# Fitting a minibinder to an Escherichia glycosyltransferase

The surface that this minibinder covered on its target, a glycosyltransferase from Escherichia, was a patch of hydrophobic strand residues bordered by helices and loops bearing tyrosines and charged groups. The 79-residue binder lay across it, mainly using its first and third helices. All structures and effects described here were computed, and none was measured.

Target sequence: SILLPNPFFSFEKIANVTEIKDLGYLLLVSGLGDNKDLGTALDYYFSIPREERIPLKILGCGNGISKVNDLIDGRDTDKEIEIIGFVSLEEVVKLYCNSKIVWAHSLAEGYGRTLAEAKLTCKNVICTRISAFREQKDSNIFFYTYYSEYYESIHTW

Starting binder: QEERLELLRQFQRFLVLMIRFAVAYIDYQNEGPNNDGDGNEEELQELLQQMEEMAQMNYQARQDYEDFKELVERALAAQ

Co-folded model of the target and the binder:
């Protein structure tokens, strides 16, 4: 027989021995794929009044740091954003565990790994209202409507 | 064109209020009952009121507000 691997086994094992903290940052778990719409997420972040912003860490863009910087377009004058490159699984778990809140901005997902990982690290999530995320609805999740759907609902798509 | 820009600004303001509320709510849960906690509940209600006012202008913002309100109210009532 073939054993199906638990995709979260290693993550969960590390999380179970990692201290849960709140080091005051927003953890955006994203990527450079079109479905992540990172540019829009960054526009939302910079729309927060400067005095109310909390530090932002961006995870999931791999070696694409220069592309993320292009999307930031010089707007991070206070150096509030840390772009996380490729890091070990242990470091990923620590990033969740140390965050204030996890942020998942996506147009579409097959499965919401970010929400499952946030739950395994006892973190709340603010995320776009898409079906893959809604399937994981739980008390730790705050949904918001993605702007594109908001615009379309007004114009009756 | 101006209508699109105004709707975007309304959504951005609404999102900012949602983030502020979520952060304040998490801080409230983490701190537990301390002497300045009564101000925290009042602040949460004030932020919720501001979100409600903005949601009156837009059907989809109303949907987000109602879901968010229901979740938060159940969590607060459980304490």
């Amino acid at each position: 027989s073939i054993l199906l691997p638990n995709p979260f086994f290693s993550f969960e094992k590390i999380a179970n021995v990692t201290e849960i903290k709140d080091l005051g940052y927003l953890l955006l778990v994203s990527g450079l794929g079109d479905n992540k719409d990172l540019g829009t997420a960054l526009d939302y972040y910079f729309s927060i009044p400067r005095e109310e912003r909390i530090p932002l860490k961006i995870l999931g863009c791999g070696n694409g740091i220069s592309k993320v910087n292009d999307l930031i377009d010089g707007r991070d004058t206070d150096k509030e954003i840390e772009i996380i490159g490729f890091v070990s699984l242990e470091e990923v778990v620590k990033l969740y565990c140390n965050s204030k809140i996890v942020w998942a901005h996506s147009l579409a997902e097959g499965y919401g790994r970010t929400l499952a990982e946030a739950k395994l690290t006892c973190k709340n999530v603010i995320c776009t209202r898409i079906s893959a995320f809604r399937e994981q609805k739980d008390s730790n999740i705050f949904f918001y409507t993605y702007y594109s759907e908001y615009y379309e609902s007004i114009h009756t798509w | 064109q101006e209508e699109r820009l105004e709707l975007l600004r309304q959504f951005q303001r609404f999102l900012v209020l949602m983030i502020r509320f979520a952060v304040a709510y998490i801080d409230y849960q983490n701190e537990g009952p301390n002497n300045d906690g009564d101000g925290n509940e009042e602040e949460l209600q004030e932020l919720l009121q501001q979100m409600e006012e903005m949601a009156q202008m837009n059907y989809q913002a109303r949907q987000d507000y109602e879901d968010f309100k229901e979740l938060v109210e159940r969590a607060l009532a459980a304490q």

Every substitution was made in the binder, and each design was built on and compared with the working design, the best one so far.

## 1. L7Y + D67N

Binder Leu7, in helix 1, rested against target Tyr150 and Ile154, while Asp67, in helix 3, formed a salt bridge with target Arg129. L7Y + D67N rendered the binder no more or less sticky in the prediction, and the starting design stayed. The variant could not be placed reliably, so its contacts offered no explanation.

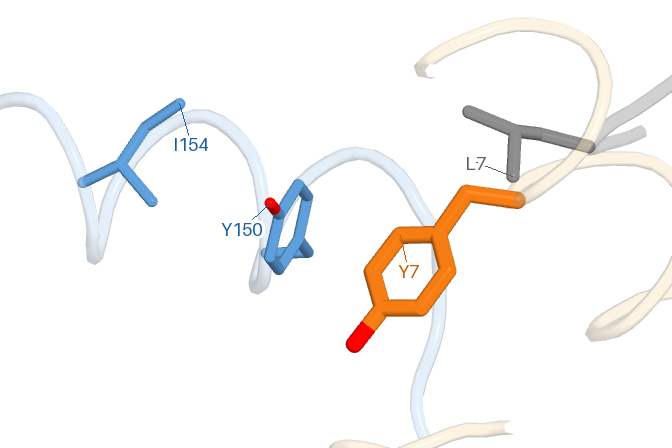
L7Y is shown beside target Tyr150 and Ile154, with the old side chain gray, the new one orange and target residues blue. The close-ups each come from a single predicted structure, whose polar contacts are dashed; only those that persist from model to model count as bonds in the text.

## 2. A22L + F68Y

Binder Ala22 and Phe68 met target Phe142 from helices 1 and 3. The computed binding call for A22L + F68Y was no change, and neither was kept. Both new residues still touched Phe142, and Leu22 also reached target Ile126, but binder Tyr25 lost its contact with Phe142. Gains and losses may have cancelled.

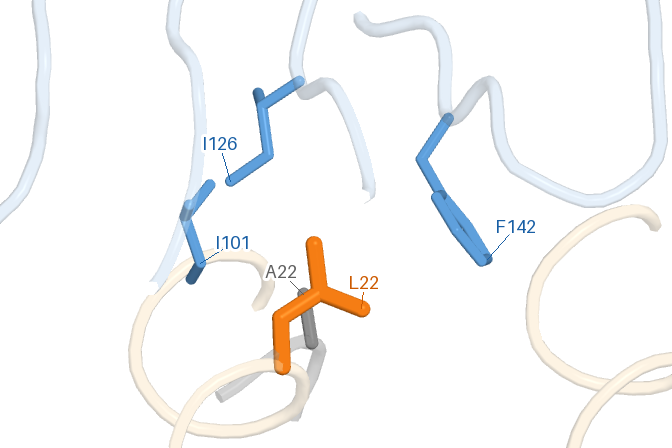
A22L is shown with target Ile101, Ile126 and Phe142.

## 3. I26T

Binder Ile26, in helix 1, lay against target Ile101 and Asn124. Predicted binding was enhanced by I26T, which entered the working design. Thr26 touched target Lys100 and formed a hydrogen bond with Asn124, while binder Ile19 gained contact with target Ile126. Threonine keeps a branched shape but adds a hydroxyl, which probably suited this polar edge of the patch.

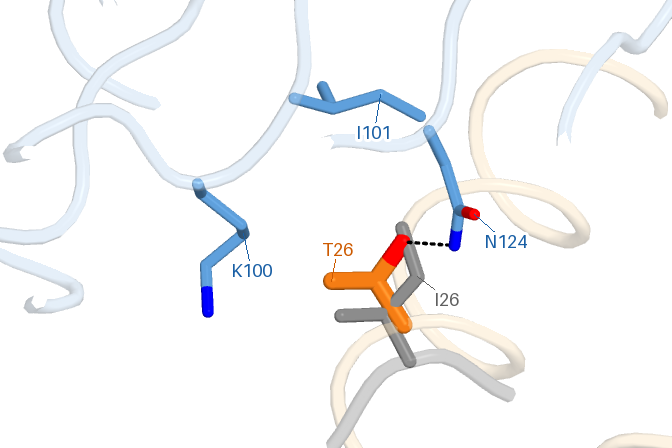
I26T is shown with target Lys100, Ile101 and Asn124.

## 4. Q56K

Binder Gln56, in helix 2, had no lasting contact with the target. Q56K left the binder about as sticky in the model and was dropped. Lys56 found no steady partner either, so its charge presumably lay too far away to matter.

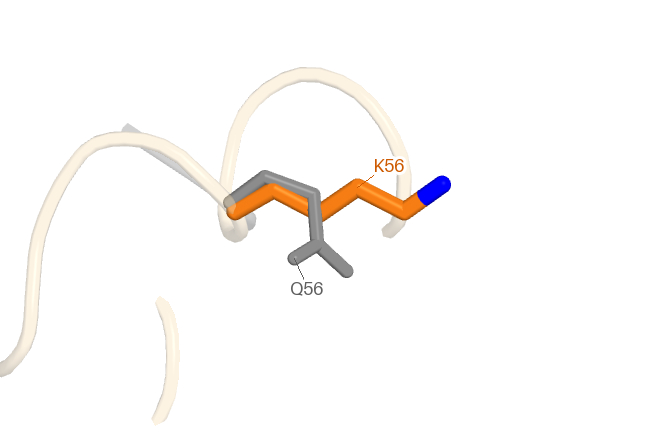
Q56K is shown with no target residue near enough to draw.

## 5. Y25K + D64Q

Binder Tyr25 leaned on target Phe142. Asp64, in helix 3, formed a salt bridge with target Arg129, touched Tyr144 and made hydrogen bonds to Tyr150 and to both the side chain and backbone of Thr145. The binding prediction for Y25K + D64Q was a large loss, and the pair was rejected.

No dependable bound arrangement emerged. Neutralizing the aspartate could have disrupted its polar network, and lysine could have been a poor replacement for a ring, but the effects were not separated.

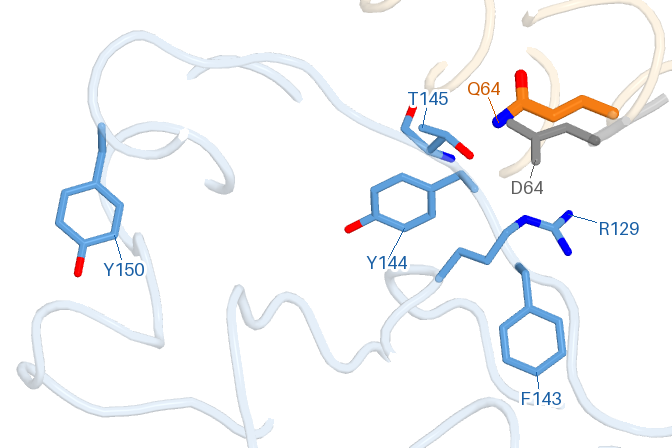
D64Q is shown with target Arg129, Phe143, Tyr144, Thr145 and Tyr150.

## 6. N58S + L71P

Binder Asn58, in a loop, touched target Ile154, and Leu71, in helix 3, touched target Ser139 and Phe142. Modelled binding was essentially unaffected by N58S + L71P, so the working design stood. Ser58 grazed target Trp157, Pro71 retained Phe142, and binder Asp67 gained a salt bridge with target Lys137. Proline usually strains a helix, but may have been tolerated this late in the chain.

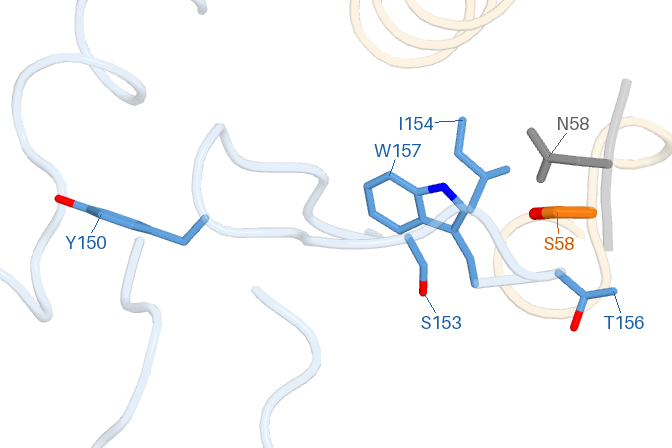
N58S is shown with target Tyr150, Ser153, Ile154, Thr156 and Trp157.

## 7. F11Y + F14M

In helix 1, binder Phe11 contacted target Tyr147 and Tyr150, and binder Phe14 also met Tyr150. F11Y + F14M made the binder neither more nor less sticky by computation and was set aside. Tyr11 lay along target Thr145, Tyr146 and Tyr147, whereas Met14 had no consistent partner. New loop contacts perhaps offset the lost packing against Tyr150.

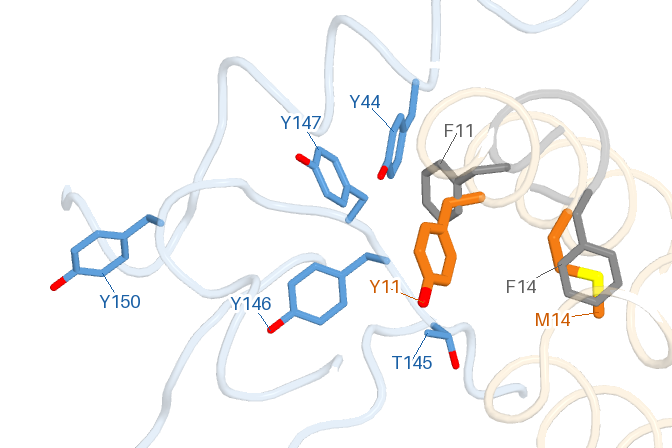
F11Y + F14M is shown with target Tyr44, Thr145, Tyr146, Tyr147 and Tyr150.

## 8. V16D + Q60L

Binder Val16 sat against target Ser47 and Ile48, while Gln60, in helix 3, hydrogen-bonded to target Thr145 and touched Tyr150. The predicted call for V16D + Q60L was no change, and neither was retained. Asp16 kept Ile48 but approached the like charge of target Glu52, and Leu60 only brushed Tyr150. New contacts elsewhere, including a backbone hydrogen bond between binder Arg4 and target Tyr147, may have compensated.

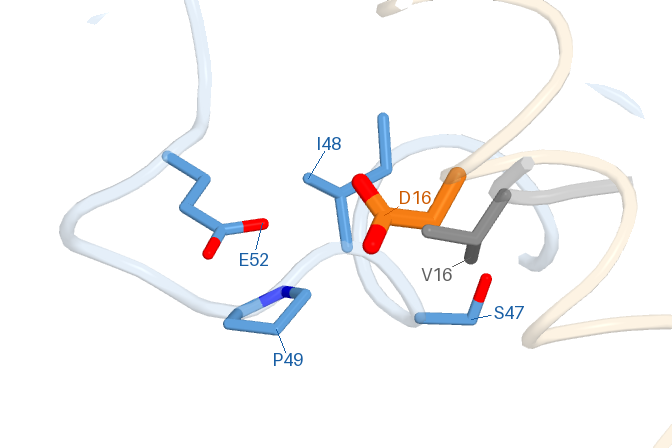
V16D is shown with target Ser47, Ile48, Pro49 and Glu52.

## 9. Q12K + L15F

In helix 1, binder Gln12 scarcely reached target Ser47, and binder Leu15 lay against target Tyr44 and Tyr144. Computed binding was enhanced by Q12K + L15F, and both were carried forward.

Lys12 settled against Tyr44 and Ser47. Phe15 kept the leucine's partners and extended to target Ile48, Trp103 and Ile126. The larger ring plausibly filled a hydrophobic recess between the target's helix and strands, although the lysine may also have contributed.

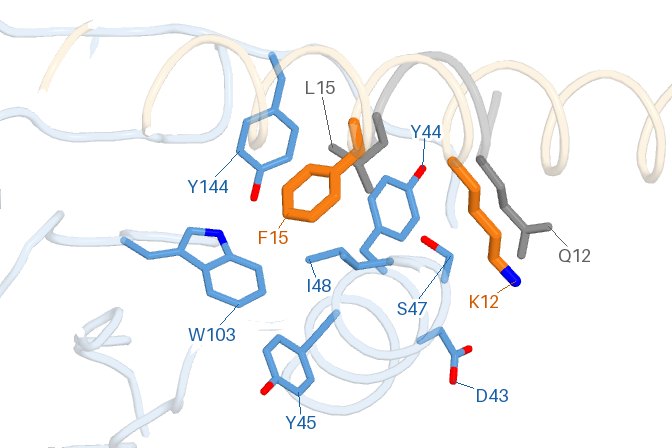
Q12K + L15F is shown with target residues including Tyr44, Ser47, Ile48, Trp103 and Tyr144.

## 10. M18R + V23A

Binder Met18 rested on target Ile126 and Tyr144, and binder Val23 on target Lys100. M18R + V23A was predicted to render the binder far less sticky and was discarded. The variant had no trustworthy placement. Burying arginine's charge against hydrophobic strands was a plausible cause, though trimming the valine could also have cost packing.

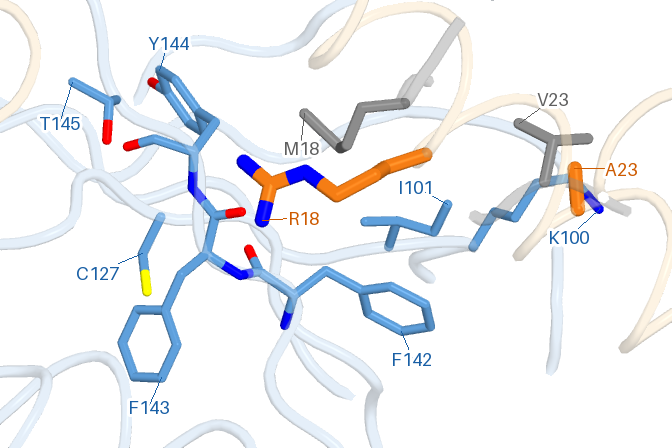
M18R + V23A is laid onto the earlier design's pose, near target residues including Lys100, Ile101, Phe142 and Tyr144.

## 11. Y25F + F68A

Binder Tyr25 and Phe68 both pressed on target Phe142. The modelled binding call for Y25F + F68A was a gain, and the pair joined the working design.

Phe25 stayed on Phe142 while Ala68 made no steady contact. Binder Met18 moved from target Tyr144 to Phe142, and binder Val23 reached target Ile101. Removing a ring and a hydroxyl may have let the helices settle more closely, but neither substitution was tested alone.

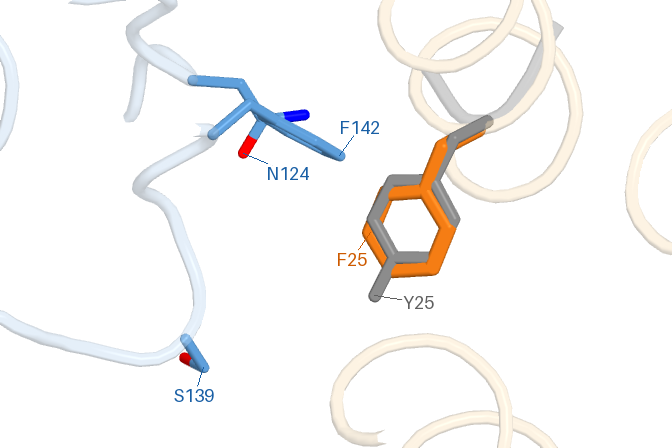
Y25F is shown with target Asn124, Ser139 and Phe142.

## 12. L8A + R20D

In helix 1, binder Leu8 touched target Tyr147, and binder Arg20 formed a salt bridge with target Glu52. Expected binding was greatly diminished by L8A + R20D, so the working design was retained. Neither new residue held a contact, and the binder shifted, losing polar links to target Asp22 and Lys137. Reversing the charge facing Glu52 probably replaced attraction with repulsion, though lost leucine packing could not be excluded.

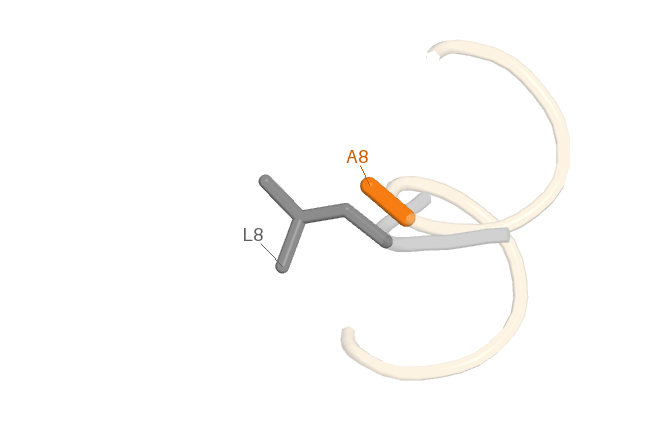
L8A is shown with the old binder laid onto the new pose and no target residue near enough to draw.

## 13. F15M + N30D

Binder Phe15 contacted target Tyr44, Ile48, Trp103, Ile126 and Tyr144, while binder Asn30 hydrogen-bonded to target Asp22. F15M + N30D rendered the binder less sticky in the prediction and was rejected. Met15 no longer reached Ile48 or Ile126, and Asp30 put a negative charge beside Asp22. Poorer filling, repulsion or both could have caused the loss.

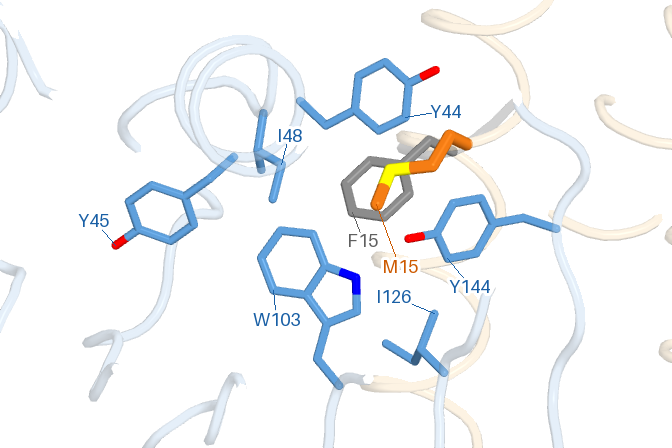
F15M is shown with target Tyr44, Tyr45, Ile48, Trp103, Ile126 and Tyr144.

## 14. L7R + M54I

At this stage neither binder Leu7 nor Met54, in helix 2, touched the target consistently. The computed call for L7R + M54I was a gain in binding, and both were kept. Arg7 lay against target Tyr147, while Ile54 stayed off the interface. Arginine can pair favorably with an aromatic ring, but isoleucine might instead have acted through the binder's fold, so the cause remained uncertain.

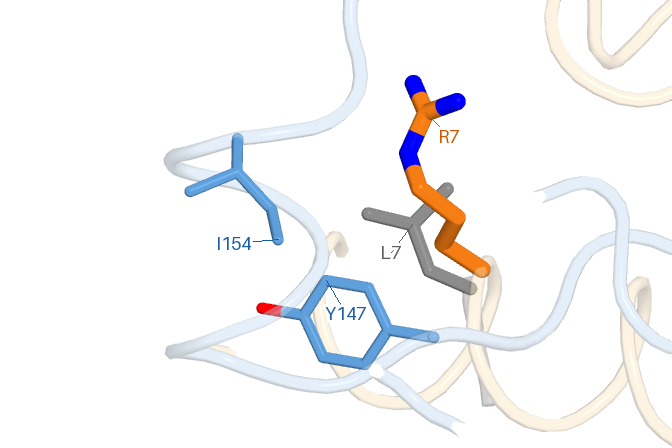
L7R is shown with target Tyr147 and Ile154.

## 15. F21L + A22V

Binder Phe21 and Ala22, neighbors in helix 1, both touched target Phe142. Predicted binding was enhanced by F21L + A22V, which became part of the working design.

Leu21 only skimmed Phe142, whereas Val22 spanned target Ile101, Ile126 and Phe142. Binder Ile19 regained target Ile48 and binder Ala68 reached Phe142, although binder Arg7 left target Tyr147. Redistributing bulk probably improved the fit over the strands. Leucine at position 22 had brought no gain in design 2, but among different neighbors.

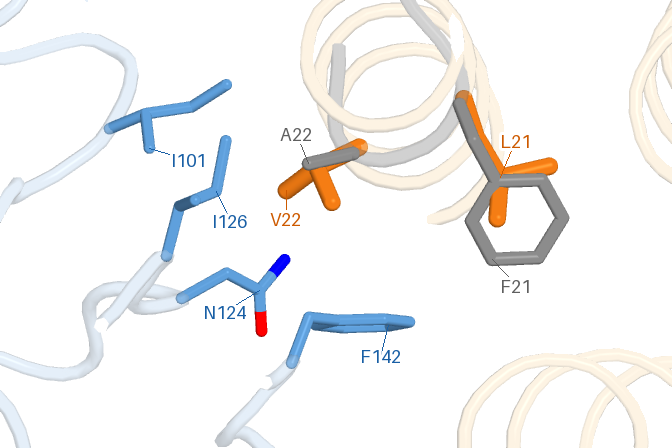
F21L + A22V is shown with target Ile101, Asn124, Ile126 and Phe142.

## 16. M18L + V72L

Binder Met18 lay on target Phe142, which Val72, in helix 3, only just reached. M18L + V72L left the binder's modelled stickiness about the same and was not adopted. Both leucines contacted Phe142, and Leu18 added target Tyr144. This region apparently accepted other hydrophobic side chains without benefiting from the extra contact.

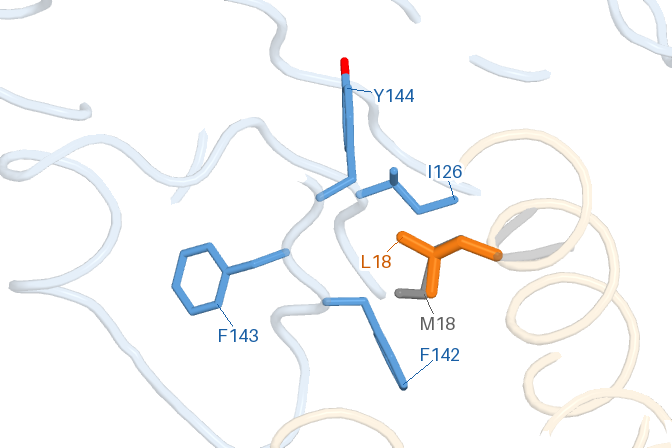
M18L is shown with target Ile126, Phe142, Phe143 and Tyr144.

## 17. R4E + L8A

Binder Arg4 and Leu8 both touched target Tyr147, and Arg4 formed salt bridges with target Glu149 and Glu152. The binding prediction for R4E + L8A was no change, and the working design stood. Glu4 had no steady partner and Ala8 merely grazed target Tyr44, suggesting that the old contacts were dispensable. Tolerance of L8A here also pointed to R20D as the likelier cause of the loss in design 12.

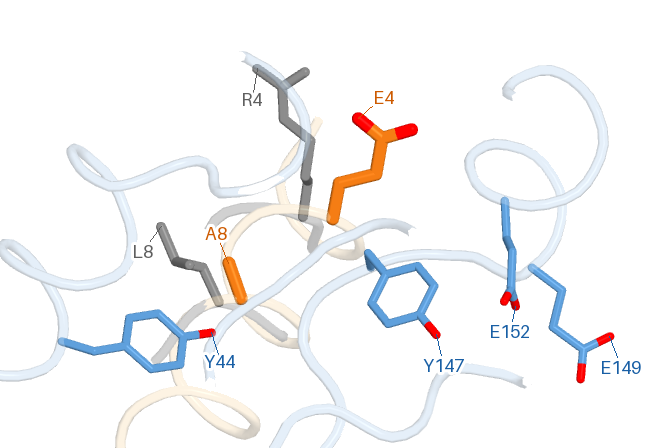
R4E + L8A is shown with target Tyr44, Tyr147, Glu149 and Glu152.

## The resulting binder and the target's preferences

Design 15 was the best overall, carrying L7R + Q12K + L15F + F21L + A22V + Y25F + I26T + M54I + F68A. Its predicted binding was far better than that of the start, and its interface was modelled with confidence.

Final binder: QEERLERLRQFKRFFVLMIRLVVAFTDYQNEGPNNDGDGNEEELQELLQQMEEIAQMNYQARQDYEDAKELVERALAAQ

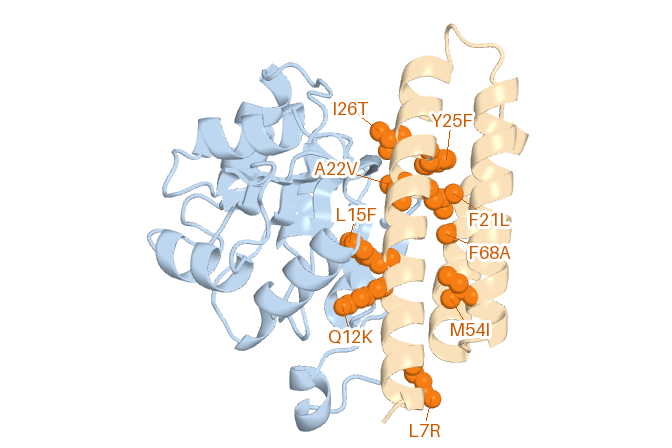
The final complex is shown with the target pale blue, the binder pale orange and the side chains that differ from the start as orange spheres.

The predictions favored a hydrophobic face on helix 1, with an aromatic ring at binder position 15 against target Tyr44, Ile48, Trp103 and Tyr144, and another at position 11 along the target loop from Thr145 to Tyr147. Branched aliphatic residues at binder positions 19, 22 and 23 covered target Ile101 and Ile126. Around target Phe142, fit appeared to matter more than bulk, with binder Phe25 accompanied by the smaller Leu21 and Ala68.

At the rim, the predictions favored polar partners: binder Thr26 for target Asn124, binder Arg20 near target Glu52, and binder Asp64 for target Arg129 and Thr145. Of these, only the threonine was tested alone. Judging from paired substitutions, the features to avoid in the binder were charge at hydrophobic positions 18 and 25, acids at positions 20 and 30 facing the target's own acids, and loss of the ring at 15 or the carboxylate at 64.